The starting design is a 76-residue minibinder that lays two helices against a beta-lactamase from Arcticibacter.

Target sequence: MQFATAQQSDGEPLYSVRDVMSFLKSKSMNSKQLRSGILSEFTKQPEGIFAVALKDLDTGEKFFINEFDSFPVLNAKNNINTTAYDLMVATEKLSNGESVSNEASAEMVKVLMKQHHKNNDSGIIVLPDGRRYLLVLLSRGTDEYACSQTLASVSHLIHTYIQNKHRTQ

Starting design: MSKREKLIKKIMKLNQEIFEDLDELLDTEEEIAELYEKHRGGPDPKELKKLKKKYRKGKRKIHKKRKKLEKLEDKL

Predicted structure:
């Protein structure tokens, strides 16, 4: 960060990983920059499996990483799996009062909605100005605590992206 | 060249390698996404497995370089 940041001042120097993350947090990001930032966070837990599904509920924009990767449903019957994509669809349907045919997804939505109140994790998030987005973050790996910390960092990046996306409107 | 200047050169080179590897990881993730979009019946399992293996290797490679970078930075 130190010398790479200093060289940045005079003609497009090489970016350090730390400089990229600091820049993204301080500026309005595009979706490619968000994707790069999220993938960088996932490299902190290289054996971890991570998936992202994001829908801006005001614009309809969708953003995915590994959205079809399979994850076991906690506290469900054996051999039940879901994906971030299916959870996103199920969460939106349930929020609209619609039925959900995928039992694993419906069970996971119930679990995620219980956790919504206390964490920057999955669910429907409402900004102070009334904007809303739907976020599903999934992880599995041998170090569940470290993976959870990685998802928290990713949740923060996504929140910043959504906050700054509409500042020019 | 001083010992400190040589160390900083190593750090800058390693940072550039990490960014190049991250761009490659991004390309691999985009290939996986495209594979799902192009195939109505789901992606070819062999192609998907190959891309996922490349993706996992990419994460490991970057992680190792980040650990090496941390050790070099600690020497400053």

On the binder's first helix, I18 and F19 cover the target's V17, while L22, L25 and L26 gather around its L39 and E29 pairs with its R35. The second helix runs past the target's T43 and P46, forming salt bridges with its D69, E47 and R18. Every structure and outcome here is a computed prediction, with no binding measured in an experiment. Each variant is built on the best design so far, called the baseline.

The first substitution is N15S, where the binder's asparagine rests against the target's S16. Predicted binding strength is higher than for the starting design, and the variant becomes the baseline. Serine keeps that contact and hydrogen-bonds to the backbone of the target's V17, while the binder's M12 and L69 reach the target's Y15 and V17, respectively. The shorter side chain probably lets the helix settle closer.

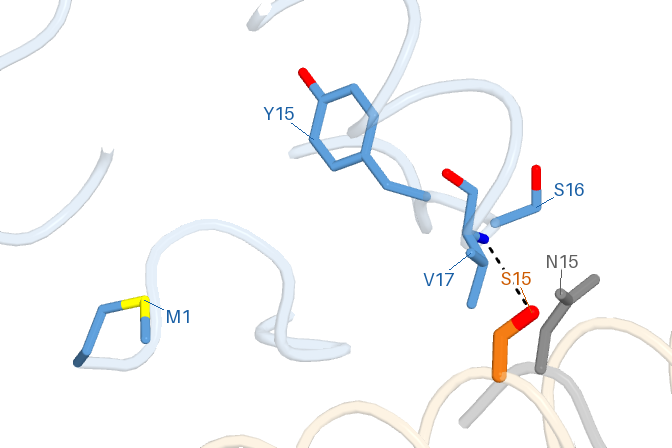
N15S beside target M1, Y15, S16 and V17, with the old side chain gray, the new one orange and target residues blue, as in every close-up. Each close-up shows one of several predicted models, with close polar atoms joined by dashes; the text follows the consensus of the predictions, so the two can differ.

Q16N/I18M/K52N changes binder residues that, in order, graze the target's A4, touch its V17 and pair with its D69. Modelled binding drops, and the variant is set aside. Methionine still meets V17, but neither asparagine holds a contact, and the binder's S15 loses its backbone hydrogen bond. That loss or the missing salt bridge could be responsible.

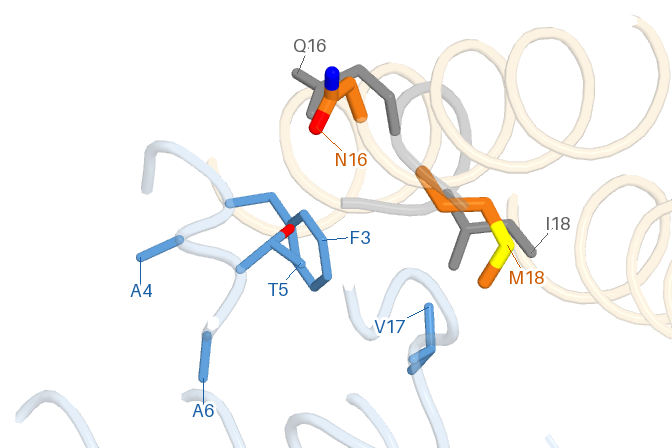
Q16N and I18M with target F3, A4, T5, A6 and V17.

D23L replaces a binder aspartate lying against the target's M1. According to the structural model, it greatly decreases binding, so the baseline stays. Leucine finds no lasting partner, and the binder's F19 and E73 lose close contact with the target's V17 and R18, respectively. The helices may have shifted, though these changes hardly explain so large an effect.

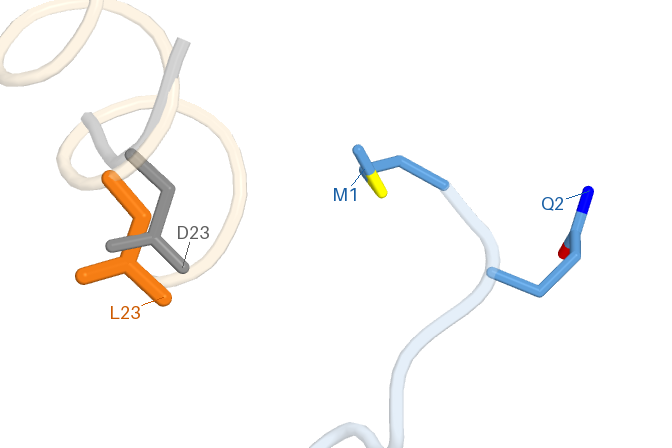
D23L with target M1 and Q2.

L22K puts lysine in place of a binder leucine that sits against the target's S40. The binder bearing it is predicted to fall far short of the baseline and is dropped. The model cannot place it reliably, so there are no new contacts to read. A likely cause is the cost of burying a charge where a nonpolar side chain meets the target's helix.

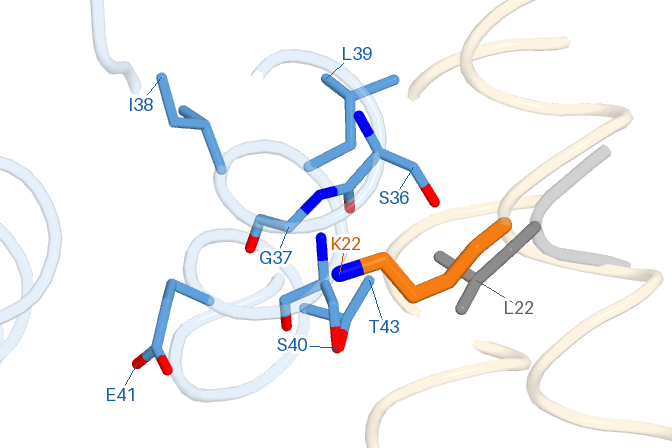
L22K, laid onto the baseline pose, with target S36 through E41 and T43.

In F19M/R60K/H63E, the binder gives up a ring touching the target's A4, S16, V17 and V20, an arginine paired with its E47, and a histidine that meets its P46 and hydrogen-bonds to its T43 backbone. One would expect this variant to bind much more weakly, and it is not kept. Methionine retains only V17 and V20, and lysine preserves the salt bridge. Glutamate stays by P46 without the hydrogen bond, plausibly because it cannot donate one to a carbonyl. No single substitution can be blamed.

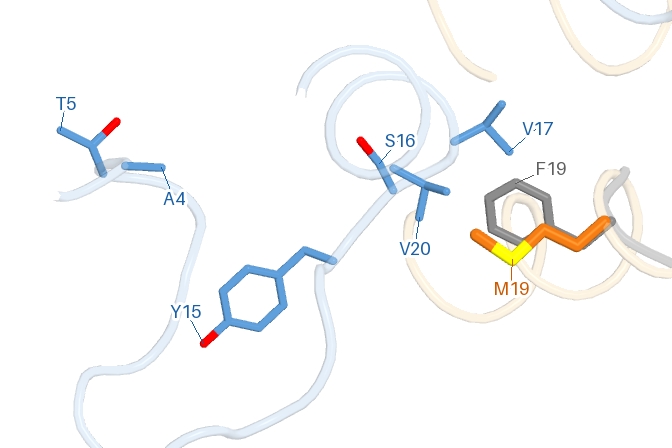
F19M with target A4, T5, Y15, S16, V17 and V20.

Next is L26V/R66F/E70D. The binder's L26 touches the target's K32, R35 and L39, its R66 hydrogen-bonds to the target's S40 but lies against the similarly charged K44, and its E70 has no regular partner. Computed binding strength is higher than for the baseline, and all three substitutions are carried forward. Valine fits against the target's R35, S36 and L39, phenylalanine lies on its V17 and R18, and aspartate forms a salt bridge with R18. Relieved repulsion, added nonpolar contact and the new charge pair may each help, but their shares are unknown.

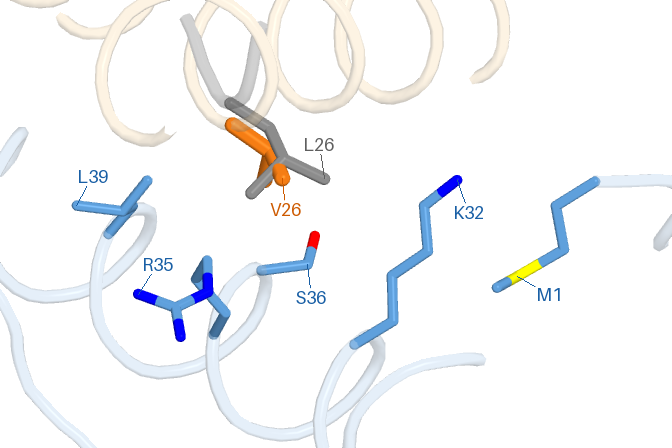
L26V with target M1, K32, R35, S36 and L39.

S15H/K59Q/H63F alters binder residues that all hydrogen-bond to the target's backbone: S15 at V17, K59 at P46 and G48, and H63 at T43. Predicted binding drops sharply, leaving the baseline in place. No dependable arrangement of the complex emerges. Histidine may crowd the serine's site, glutamine is shorter than lysine and uncharged, and phenylalanine cannot donate the bond that H63 makes. Any of these could matter.

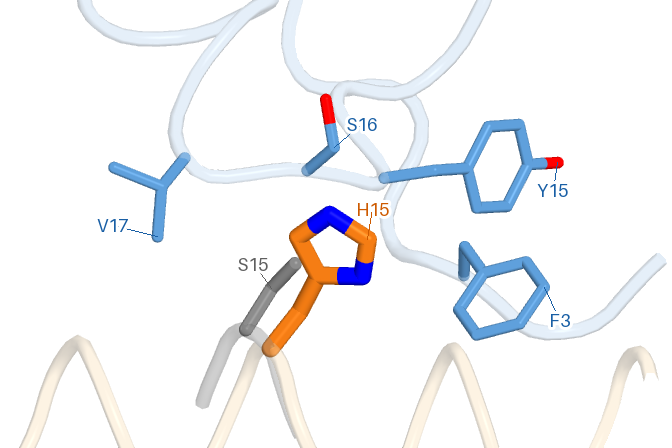
S15H with target F3, Y15, S16 and V17.

E30R reverses the charge of a binder residue that only brushes the target's R35. In the model, it leaves binding essentially unaffected and is not adopted. Arginine forms a salt bridge with the target's E67 and a hydrogen bond to its F64 backbone, but also presses against the positive R35. Attraction and repulsion may roughly cancel.

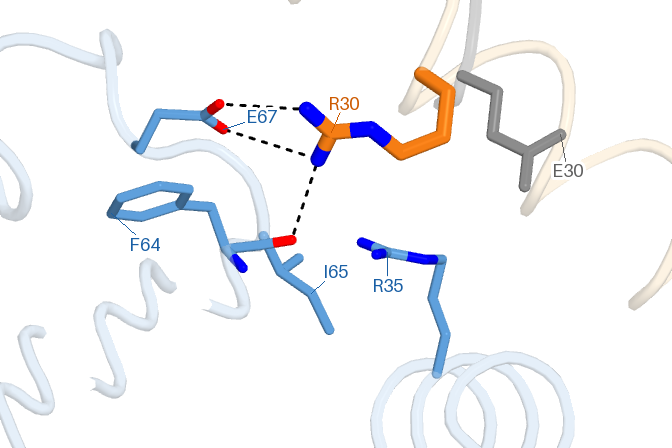
E30R with target R35, F64, I65 and E67.

E29K makes a similar reversal next door, where the binder's glutamate pairs with the target's R35, touches its I65 and lies near its E67. This binder is predicted to underperform the baseline by a wide margin and is discarded. Its position on the target becomes uncertain. Lysine presumably turns attraction to R35 into repulsion, which the nearby negative E67 does not make up for.

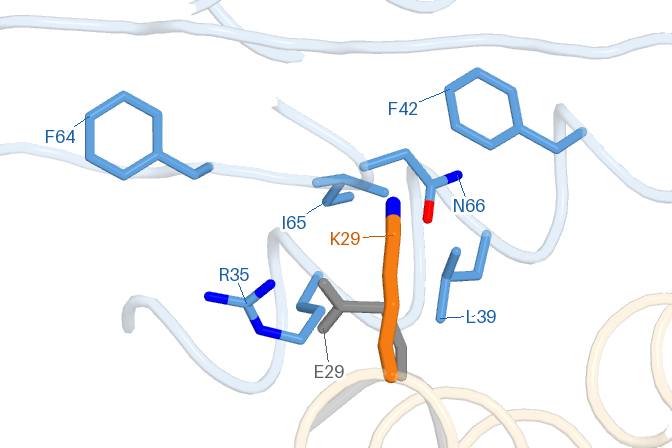
E29K, laid onto the baseline pose, with target R35, L39, F42, F64, I65 and N66.

R60H/H63T/D70E changes the binder's salt-bridge partners for the target's E47 and R18, along with the histidine by its T43 and P46. Much weaker binding is expected, so the baseline stands. Threonine preserves the contacts at 63, but H60 offers E47 a hydrogen bond in place of the salt bridge, while also touching P46, and E70 only skims R18. The weakened charge pairs are a plausible cause, although neither is tested alone.

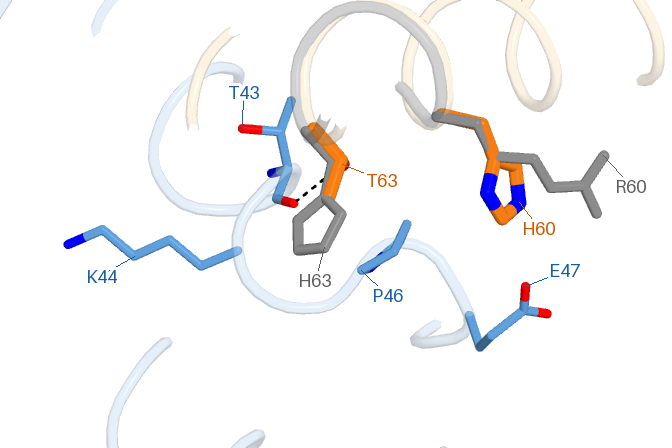
H63T and R60H with target T43, K44, P46 and E47.

F19L shrinks a binder side chain that now spans the target's M1, F3, V17, V20 and M21. Predicted binding strength is about level with the baseline, which keeps its phenylalanine. Leucine reaches only F3 and V17. Covering that part of the nonpolar patch appears to be enough, so the ring seems dispensable.

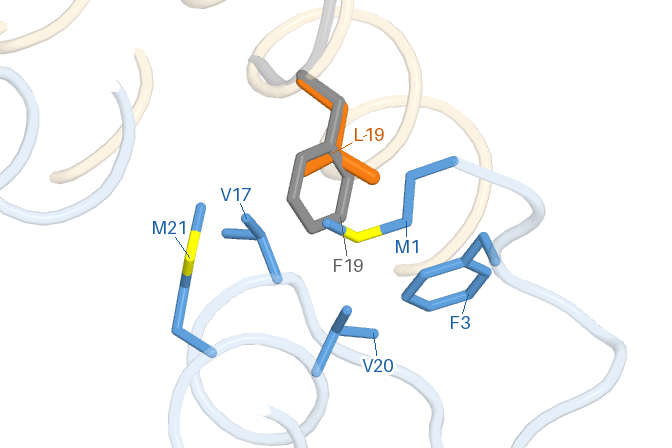
F19L with target M1, F3, V17, V20 and M21.

E29Q/Y36I/I62R replaces the binder's partner for the target's R35, its tyrosine against the target's F68 and its isoleucine against the target's T43. Modelled binding falls steeply, and none of these is retained. The model settles on no trustworthy placement. Losing the negative charge at 29 would fit the E29K result, but removing a ring at 36 or adding a charge at 62 could also contribute.

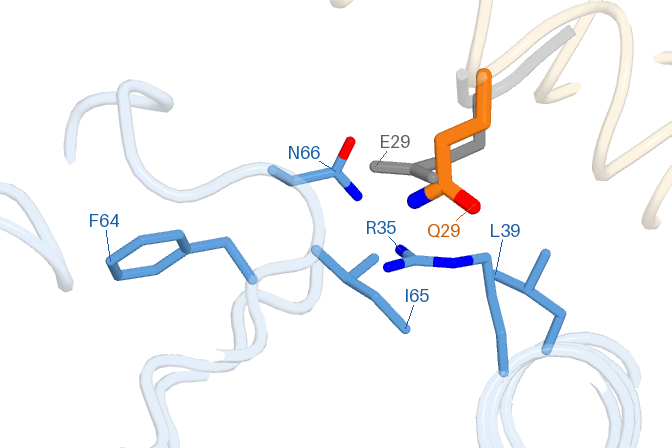
E29Q, laid onto the baseline pose, with target R35, L39, F64, I65 and N66.

Y55F removes the hydroxyl from a binder tyrosine that leans on the target's L39 and hydrogen-bonds to its N66. The structural model shows little change in binding, and the tyrosine stays. Phenylalanine keeps the L39 contact without the hydrogen bond, suggesting that the hydroxyl adds little.

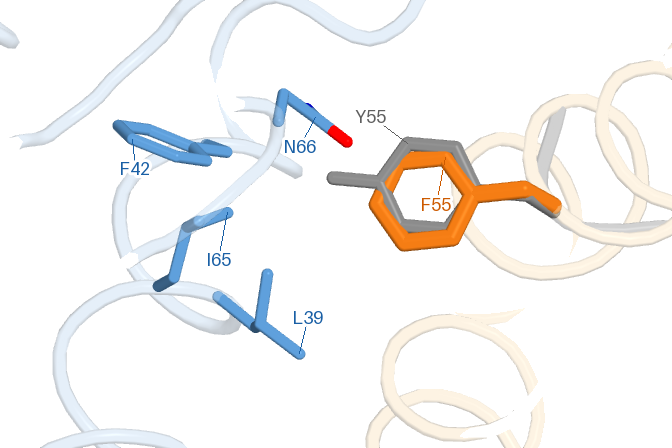
Y55F with target L39, F42, I65 and N66.

I11V trims a binder residue touching the target's Y15 and S16. The resulting binder is predicted to perform like the baseline and does not replace it. Valine holds S16 but lets go of Y15, perhaps at little cost because other binder residues also contact that ring.

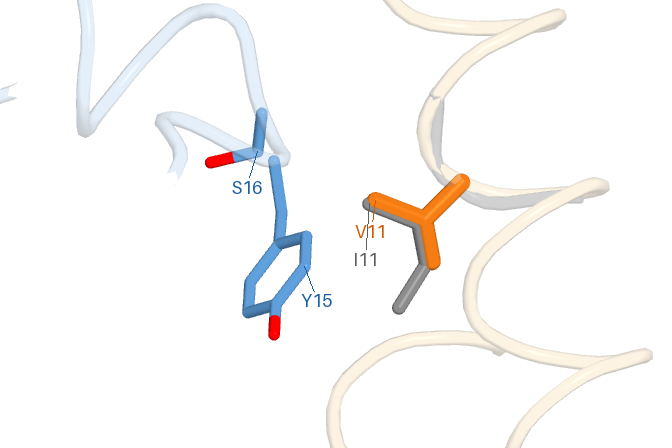
I11V with target Y15 and S16.

M12F puts a ring in place of a binder methionine that also meets the target's Y15. One would expect this variant to bind about as tightly as the baseline, and it is not taken up. Phenylalanine contacts the target's F3 instead, apparently trading one aromatic neighbor for another.

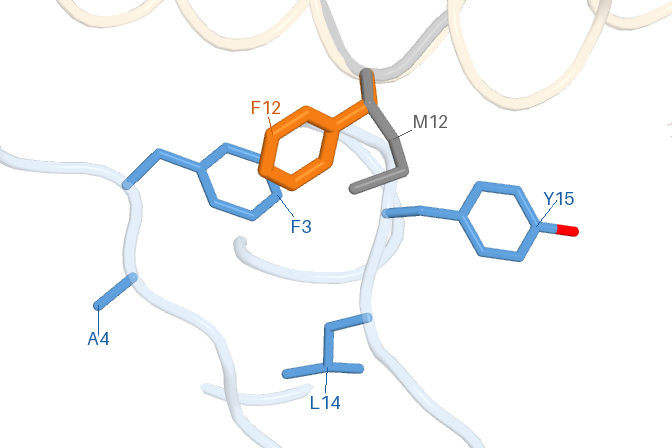
M12F with target F3, A4, L14 and Y15.

In S15F/Q16M/E73K, the binder's serine touches the target's F3, S16 and V17, its glutamine meets F3, and its glutamate bonds to the target's S16 and R18. Computed binding strength is lower, so the baseline is unchanged. None of the new side chains keeps a stable contact, and the binder's I8 and M12 leave the target's Y15. Bulk at 15 may lift this end of the helix, while lysine at 73 may be repelled by R18.

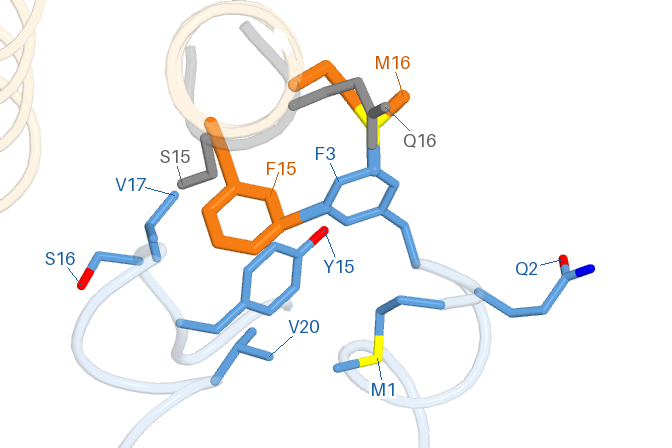
S15F and Q16M with target M1, Q2, F3, Y15, S16, V17 and V20.

F19Y/E29K/F66M changes the binder's ring on the patch around the target's V20, its glutamate paired with the target's R35, and its ring on the target's V17 and R18. Predicted binding drops heavily, and the variant is rejected. The model again gives no reliable placement. Since E29K does this by itself, the result says little about the other two substitutions.

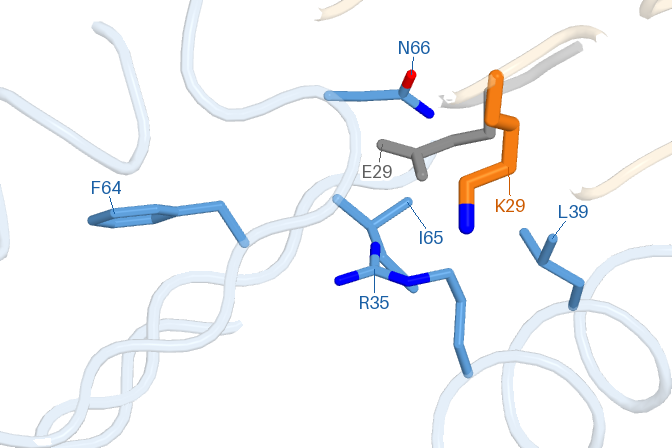
E29K, laid onto the baseline pose, with target R35, L39, F64, I65 and N66.

The best design overall is N15S/L26V/R66F/E70D, which has a confidently modelled interface and is predicted to bind far better than the start.

Final design: MSKREKLIKKIMKLSQEIFEDLDELVDTEEEIAELYEKHRGGPDPKELKKLKKKYRKGKRKIHKKFKKLDKLEDKL

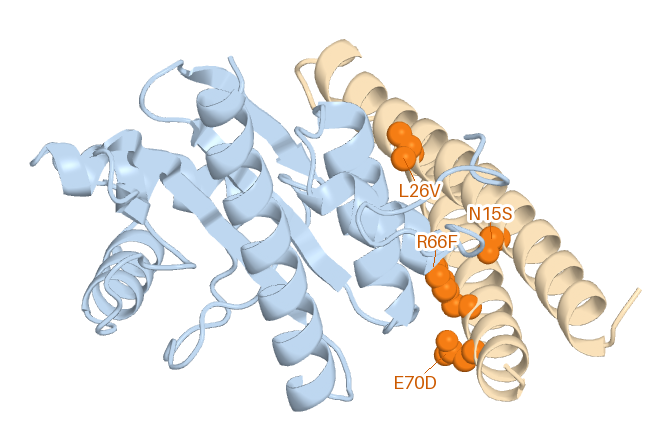
The whole final complex, with the target pale blue, the binder pale orange and side chains that differ from the start shown as orange spheres.

Against this target, the predictions favor a small hydrogen-bonding residue at binder position 15, beside the target's V17 backbone, a nonpolar one at 22, against its S40, and an acidic one at 29, facing its R35. Each is supported by a single substitution, as is keeping aspartate rather than leucine at 23, though the reason there is unclear. Position 19 suits a hydrophobic side chain over the target's F3 and V17, with phenylalanine or leucine serving about equally.

Evidence from combined substitutions is less specific. It favors the binder's V26 by the target's L39, F66 over its V17 and R18, and acidic D70 and E73 toward R18. It also supports keeping the binder's K52 and R60 opposite the target's D69 and E47, and hydrogen-bond donors at 59 and 63 along the target's backbone from T43 to G48.

Binder positions 11, 12, 30 and 55 tolerate the substitutions tried, without predicted gain. The clearest things to avoid are lysine at 22 or 29 and leucine at 23, with bulky rings at 15 also suspect.